# Side-chain replacements in a nanobody against a bacterial metallopeptidase

The target is a bacterial metallopeptidase family protein.

Target sequence: MAATDFDQLVKRALKRIPAEFREIMQRENIAVVVLDWPDPQLVEEVLGDKTDLLYGLFTGIPLPDRQTQDMELPNIIHLFRGPLEQDFPAPGELEREVAITLFHEIGHFMGMDEETLEKRGYG

Starting nanobody, numbered sequentially and not by an antibody scheme: EVQLVESGGGLVQPGRSLTLSCAASGFTGSPIVMGWYRQAPGKQRELVAAIVLEVIFYADSVKGRFTISRDNAKNSIYLQMNSLRPEDTALYYCAAGTGPRDYDLYWGQGTQVTVSS

Predicted structure:
Amino acid sequence: MAATDFDQLVKRALKRIPAEFREIMQRENIAVVVLDWPDPQLVEEVLGDKTDLLYGLFTGIPLPDRQTQDMELPNIIHLFRGPLEQDFPAPGELEREVAITLFHEIGHFMGMDEETLEKRGYG
Amino acid sequence: EVQLVESGGGLVQPGRSLTLSCAASGFTGSPIVMGWYRQAPGKQRELVAAIVLEVIFYADSVKGRFTISRDNAKNSIYLQMNSLRPEDTALYYCAAGTGPRDYDLYWGQGTQVTVSS
Repeated sequence: MAATDFDQLVKRALKRIPAEFREIMQRENIAVVVLDWPDPQLVEEVLGDKTDLLYGLFTGIPLPDRQTQDMELPNIIHLFRGPLEQDFPAPGELEREVAITLFHEIGHFMGMDEETLEKRGYG
Repeated sequence: EVQLVESGGGLVQPGRSLTLSCAASGFTGSPIVMGWYRQAPGKQRELVAAIVLEVIFYADSVKGRFTISRDNAKNSIYLQMNSLRPEDTALYYCAAGTGPRDYDLYWGQGTQVTVSS
């Protein structure tokens, strides 16, 4: 799918997220950035197998770990278009998975571990 | 062992340029984030510029004057500082992190930049 079509799909996926979480993203200046493919070394570090498909990644300091210190890192949710389109080629299916991916990564910002995210259906 | 080595600091006149370098070693892979922070006397350490994966960020105070770049083959980053001002005077630190979600930041010892007539 063309890059502009994917950007519009991401905007629609964001509307699937509860308003409270979208408000958190705005308040905390969480950027959403689209990349094509993750570096295989990154995939290995996150998933334990560099041949797996990584759909998204939050980078930054999760909310519970925030200190009164002012050494902030940028808060970014990265979406990886290549893996997402490969596993979810149908547009409606892709939009749903992008929404799940966004919600999953917002969960990491909120300090949720992988077990909690799985139990809540974000995984 | 993880090491970050900064270089390139010095005393320069206002309006001049400097290039800072930071070489990273001892990481198992490429760092997820690399960046520059600075601390002026009596102030808190602040972010100057960072590269997070492929995304570059700058503090508002340096946008348009400073450029961060990365040499992945050398695990090195650079900070080109143009149009230097006295308020850029600070100890400049390189930082790098490898944790994808909960960064464990490693810090260099710092290199002093002094902008003065």

All structures and binding changes here are computed predictions, not measurements.

## 1. Y103S

Y103S is likely a setback for predicted binding. In the starting nanobody, the first baseline, Tyr103 of CDR3 hydrogen-bonds to target Thr59 and rests against Thr59, Gly60 and Leu73. Serine keeps a hydroxyl but probably cannot cover this surface without the ring. The mutant cannot be placed reliably on the target and is set aside.

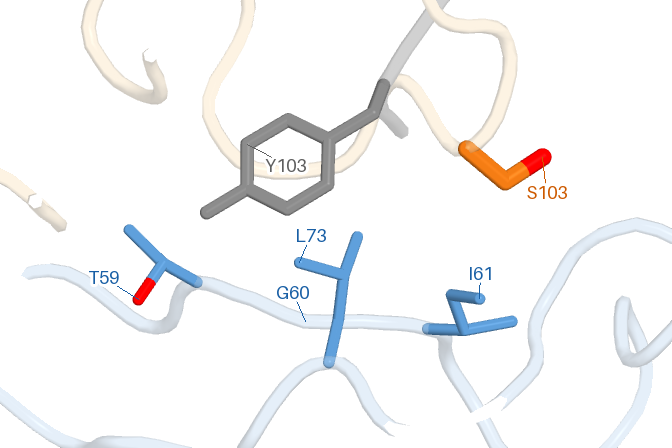
Y103S beside target Thr59, Gly60 and Leu73, with the old side chain gray, the new one orange and target residues blue. Here and below, any dashes link polar atoms that lie close in one sampled model; the text goes by what most predictions agree on, which may be fewer bonds.

## 2. I32V/R101N

Predicted binding strength for I32V/R101N seems level with the baseline, which stays. In CDR1, Ile32 lies against target Leu42, which the shorter valine only grazes. In CDR3, Arg101 forms a salt bridge with target Glu105 and a hydrogen bond to His108, whereas asparagine merely brushes Phe58 and Gly60. Those polar bonds may be worth little, perhaps because forming them means shedding bound water.

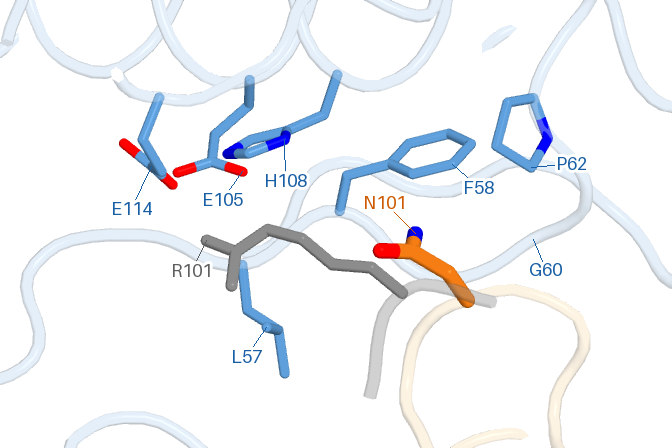
R101N near target Phe58, Gly60, Glu105 and His108.

## 3. L53F

With L53F applied, binding is predicted to be greatly reduced. Leu53 of CDR2 nestles against target Leu42, in a helix, and His78, in a strand. Phenylalanine is also hydrophobic, but its broad, rigid ring may not fit between them. The mutant yields no dependable structure to confirm this, and leucine stays.

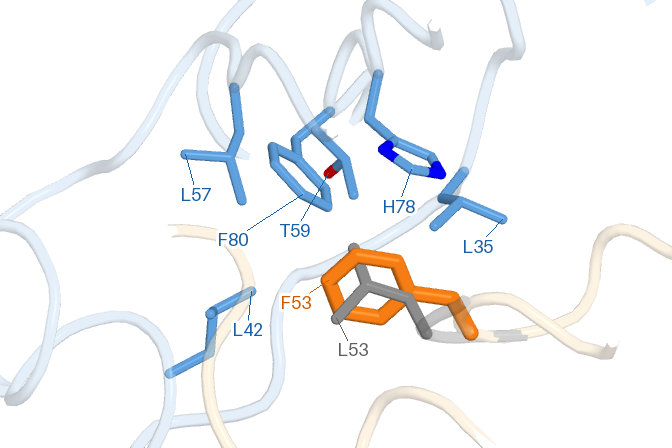
L53F among target Leu35, Leu42, His78 and Phe80.

## 4. G29F/Y103W

The computed binding outlook for G29F/Y103W is likely neutral. Gly29 of CDR1 hardly reaches target Gln41, while phenylalanine lies along Gln41, Glu44 and Glu45. Tryptophan at binder position 103 still covers target Thr59 and Gly60, but loses the hydrogen bond and the Leu73 contact. A ring may be what matters there, although Phe29 could be masking a loss. Neither replacement is kept.

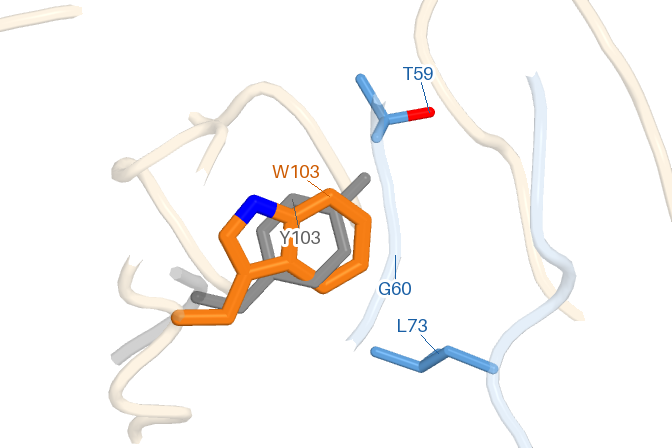
Y103W with target Thr59, Gly60 and Leu73.

## 5. G29Y/E54L

G29Y/E54L is likely a wash for predicted binding, so the baseline stands. The binder's new Tyr29 reaches target Glu45, and Leu54 in CDR2 leans on target Leu35 as the glutamate did. Glutamate's methylene groups may already supply the nonpolar contact that this spot can use.

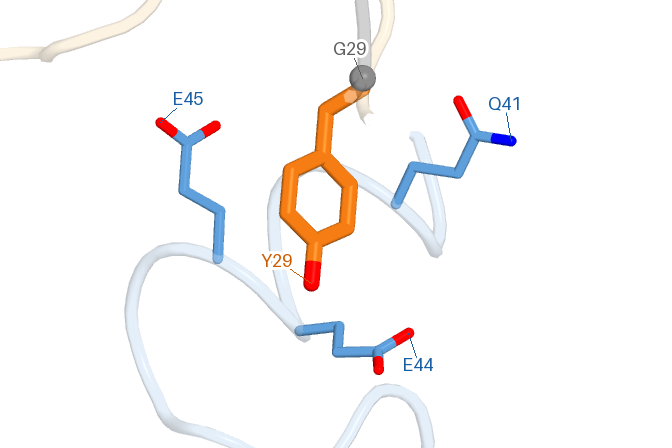
G29Y alongside target Gln41, Glu44 and Glu45.

## 6. G29N/L53Y

Modelled binding for G29N/L53Y seems weaker than for the baseline, and the pair is dropped. Its placement is too uncertain to assign new contacts. A ring at binder position 53 may again fit poorly where leucine meets target Leu42 and His78, but an effect of losing the flexible Gly29 from CDR1 cannot be excluded.

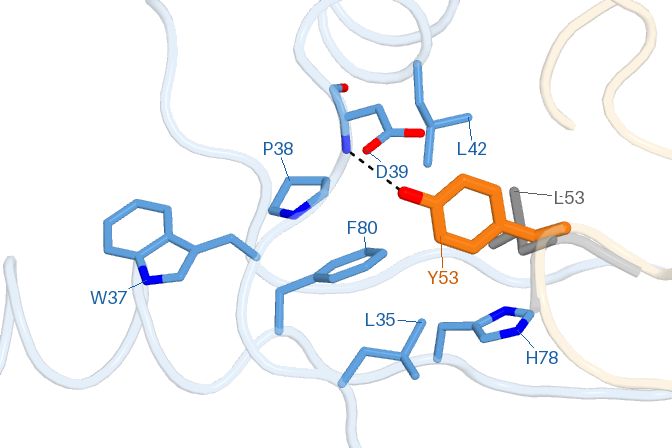
L53Y near target Leu35, Leu42, His78 and Phe80.

## 7. I32S/R101T

With I32S/R101T applied, binding is expected to be maintained. The binder's Ser32 finds no lasting contact, and Thr101 only skims target Phe58 and Gly60, without arginine's bonds to Glu105 and His108. Binder Tyr103 gains contact with target Ile61 and loses its hydrogen bond to Thr59. Positions 32 and 101 again appear tolerant of smaller side chains. The baseline is unchanged.

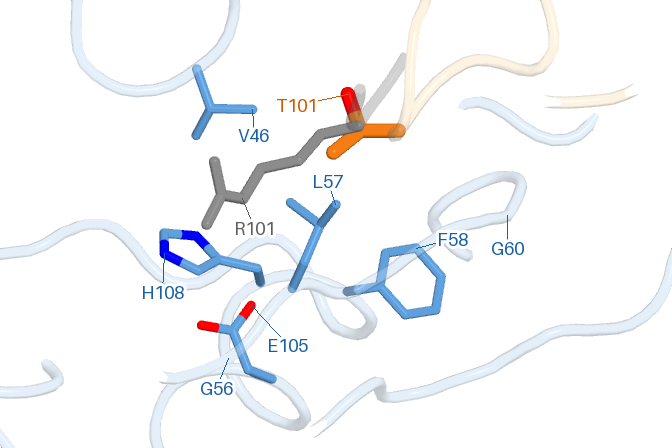
R101T with target Phe58, Gly60, Glu105 and His108.

## 8. F57Y/G99Y

The predicted binding outlook for F57Y/G99Y is likely positive, and this mutant becomes the baseline. In CDR2, Tyr57 sits on target Pro74 as phenylalanine did. In CDR3, Gly99 has no stable contact, whereas tyrosine just reaches target Glu45 and Val46.

The framework contacts also shift: binder Leu47 leaves target Pro74 for Glu72, gaining a backbone hydrogen bond, while binder Tyr37 and Arg45 lose their packing with target Met71. Either replacement, or the accompanying rearrangement, could account for the gain.

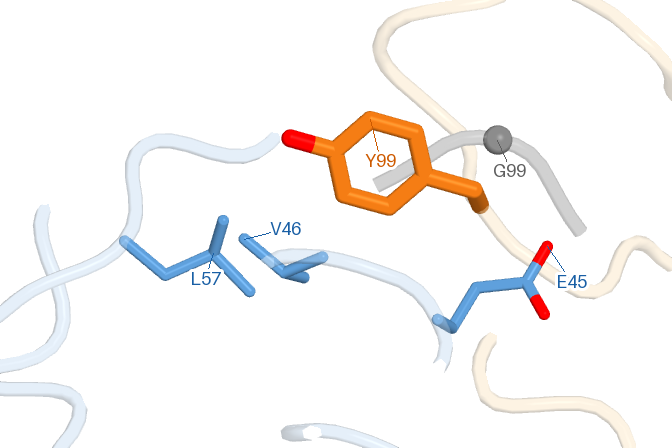
G99Y beside target Glu45, Val46 and Leu57.

## 9. P31I/Y99K

P31I/Y99K is likely an improvement in predicted binding, and both replacements are carried forward. Their own contacts do not explain it: neither proline nor isoleucine at CDR1 position 31 steadily touches the target, and Lys99 gives up tyrosine's light contact.

Nearby, the binder's backbone gains hydrogen bonds from Ser30 to target Glu45 and from Pro100 to target Gly60. Proline restricts backbone geometry, so removing it from position 31 may let CDR1 settle more favorably.

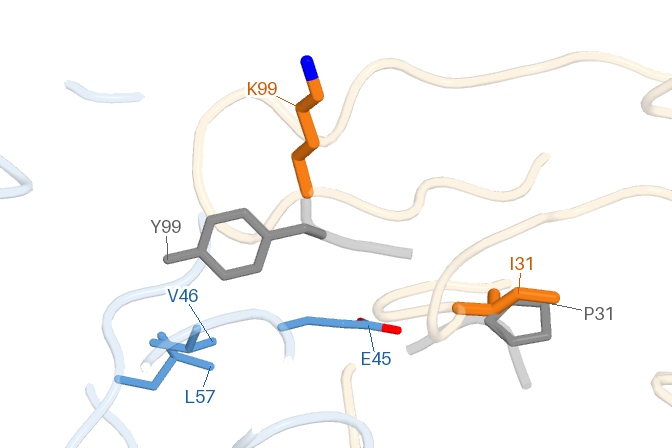
Y99K and P31I, shown with target Glu45, Val46 and Leu57.

## 10. V52E

Computed binding strength for V52E seems far lower than for the baseline. Val52 of CDR2 fits against target Thr59 and Ile76. Glutamate hydrogen-bonds to that threonine and touches target Pro74 and Ile76, while binder Pro100 loses its backbone bond to target Gly60. The new hydrogen bond probably cannot repay the cost of burying a charge on this largely nonpolar surface. Valine is retained.

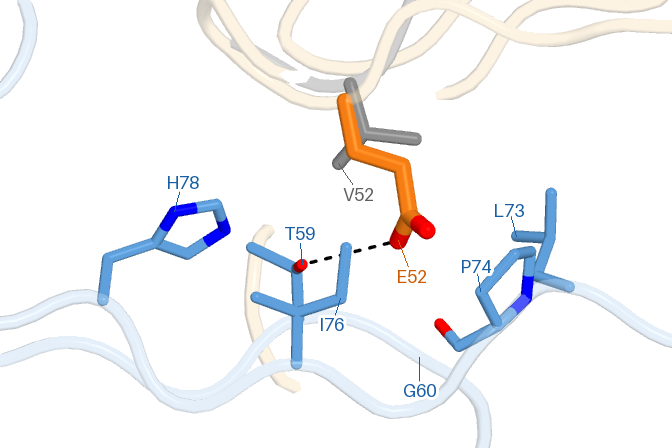
V52E among target Thr59, Pro74 and Ile76.

## 11. S30V

With S30V applied, modelled binding is presumably maintained. Ser30 of CDR1 hydrogen-bonds to target Glu45 through both backbone and side chain, whereas valine rests against Gln41 and Glu45. Packing appears to compensate for the lost polar bonds, and the baseline keeps serine.

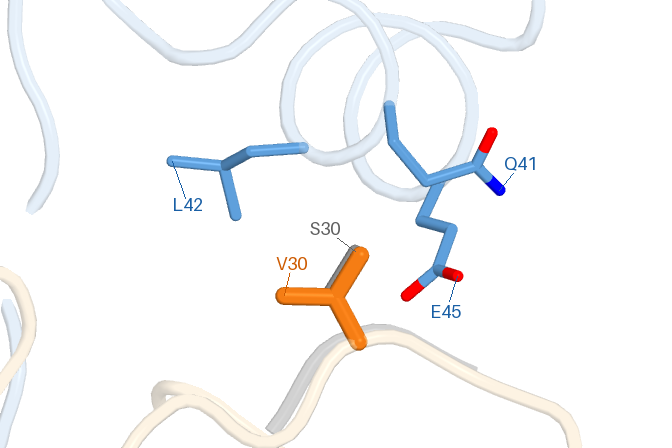
S30V next to target Gln41, Leu42 and Glu45.

## 12. K99Y

For K99Y, the computed binding outlook is likely positive, giving a new baseline. Where the binder's Lys99 has no steady partner, the restored tyrosine lies against target Leu42, Glu45 and Val46. Its ring probably covers this helix face better than a flexible, charged chain can. Binder Asp102 also gains contact with target Thr59 and a hydrogen bond to the Gly60 backbone.

This mutant differs from mutant 8 only by P31I, which suggests that the gain in mutant 9 comes from position 31, despite the lysine.

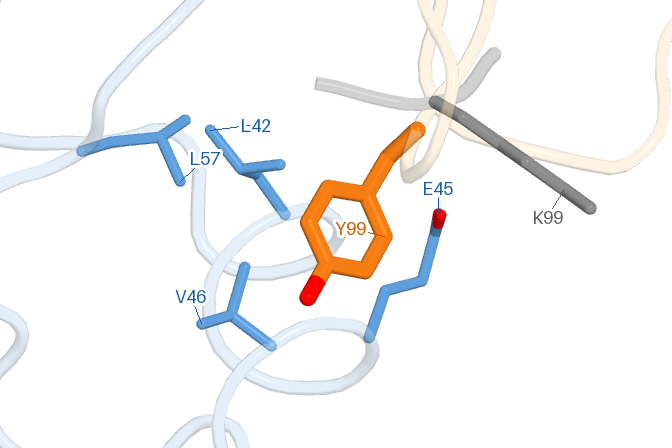
K99Y with target Leu42, Glu45 and Val46.

## 13. L53E/D102T

L53E/D102T is likely a major setback for predicted binding and is not kept. Binder Leu53 contacts target Leu35, Leu42 and His78, and glutamate loses Leu42. In CDR3, Thr102 still touches target Thr59 but lacks aspartate's hydrogen bond to the Gly60 backbone. A charge in the hydrophobic site around position 53 is a plausible cause, though the two replacements cannot be separated.

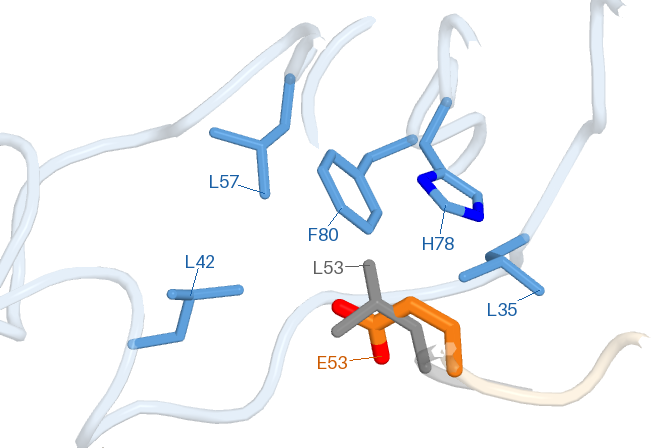
L53E among target Leu35, Leu42 and His78.

## 14. I56P/Y57F

Predicted affinity for I56P/Y57F seems level with the baseline, which stays. CDR2 position 56 makes no sustained contact as either residue. Binder Phe57 lacks tyrosine's hydrogen bond to target Glu72, but keeps Pro74 and adds Ile76. The hydroxyl thus looks dispensable, hinting that G99Y matters more in mutant 8, although the added proline clouds the comparison.

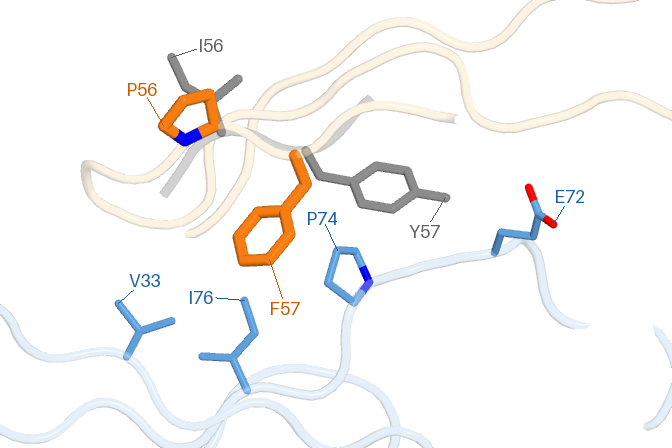
Y57F and I56P near target Val33, Glu72, Pro74 and Ile76.

## 15. V33F

With V33F applied, binding is expected to hold steady. The binder's Val33, in CDR1, touches target Leu73, and so does phenylalanine. Elsewhere, binder Arg101 gains a salt bridge with target Asp65. There seems to be room for a ring beside the target loop but no net reward, so valine remains.

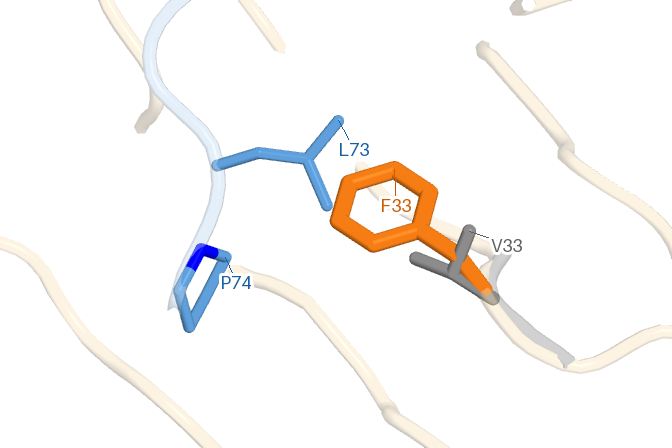
V33F beside target Leu73 and Pro74.

## 16. S30K/D102H

The predicted binding outlook for S30K/D102H is likely neutral. Binder Lys30 exchanges serine's side-chain hydrogen bonds for a salt bridge with target Asp39, while keeping the backbone bond to Glu45. Binder His102 reproduces aspartate's contacts with target Thr59 and Gly60. The binder's Ile32 and Tyr99 both lose touch with target Leu42, so gains and losses may cancel. The pair is not adopted.

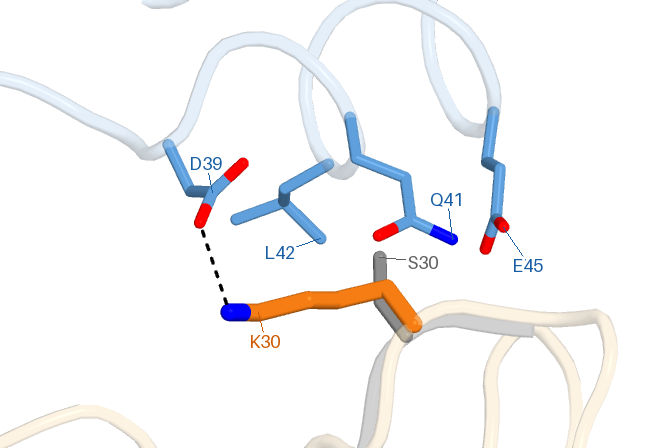
S30K with target Asp39, Gln41, Leu42 and Glu45.

## The resulting design and the target's preferences

The best design is mutant 12, which carries P31I/F57Y/G99Y and is predicted to bind far better than the starting nanobody, with a confidently modelled interface.

Final sequence: EVQLVESGGGLVQPGRSLTLSCAASGFTGSIIVMGWYRQAPGKQRELVAAIVLEVIYYADSVKGRFTISRDNAKNSIYLQMNSLRPEDTALYYCAAGTYPRDYDLYWGQGTQVTVSS

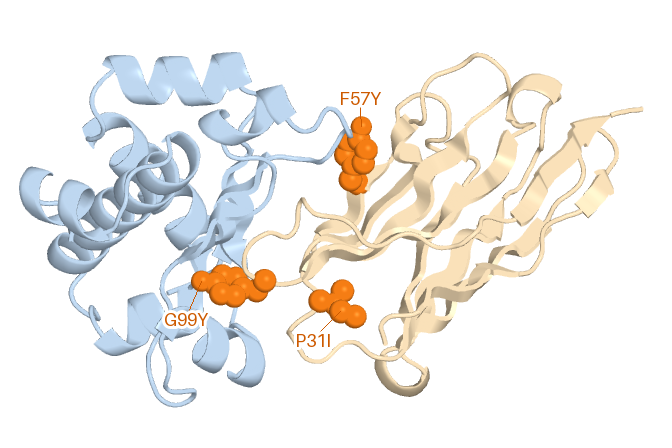
The whole final complex, with the target pale blue, the binder pale orange and the P31I/F57Y/G99Y side chains as orange spheres.

The predictions favor compact hydrophobic side chains in CDR2, with Val52 against target Ile76 and Leu53 among target Leu35, Leu42 and His78. Around these they favor aromatic rings: binder Tyr99 on the target helix bearing Leu42 and Val46, tyrosine or perhaps tryptophan at 103 over target Gly60, and tyrosine or phenylalanine at 57 on target Pro74. Isoleucine is preferred to proline at binder position 31, probably through its effect on the loop. Framework residues Tyr37, Arg45 and Trp107 meet target Met71, but their importance is untested.

Binder positions 29, 30, 32, 33, 54, 56 and 101 accept alternatives without predicted benefit, even where contacts are added. The predictions argue against glutamate at 52, phenylalanine at 53, lysine in place of Tyr99 and serine at 103. Tyrosine and glutamate at 53, seen only in paired replacements, are probably best avoided too.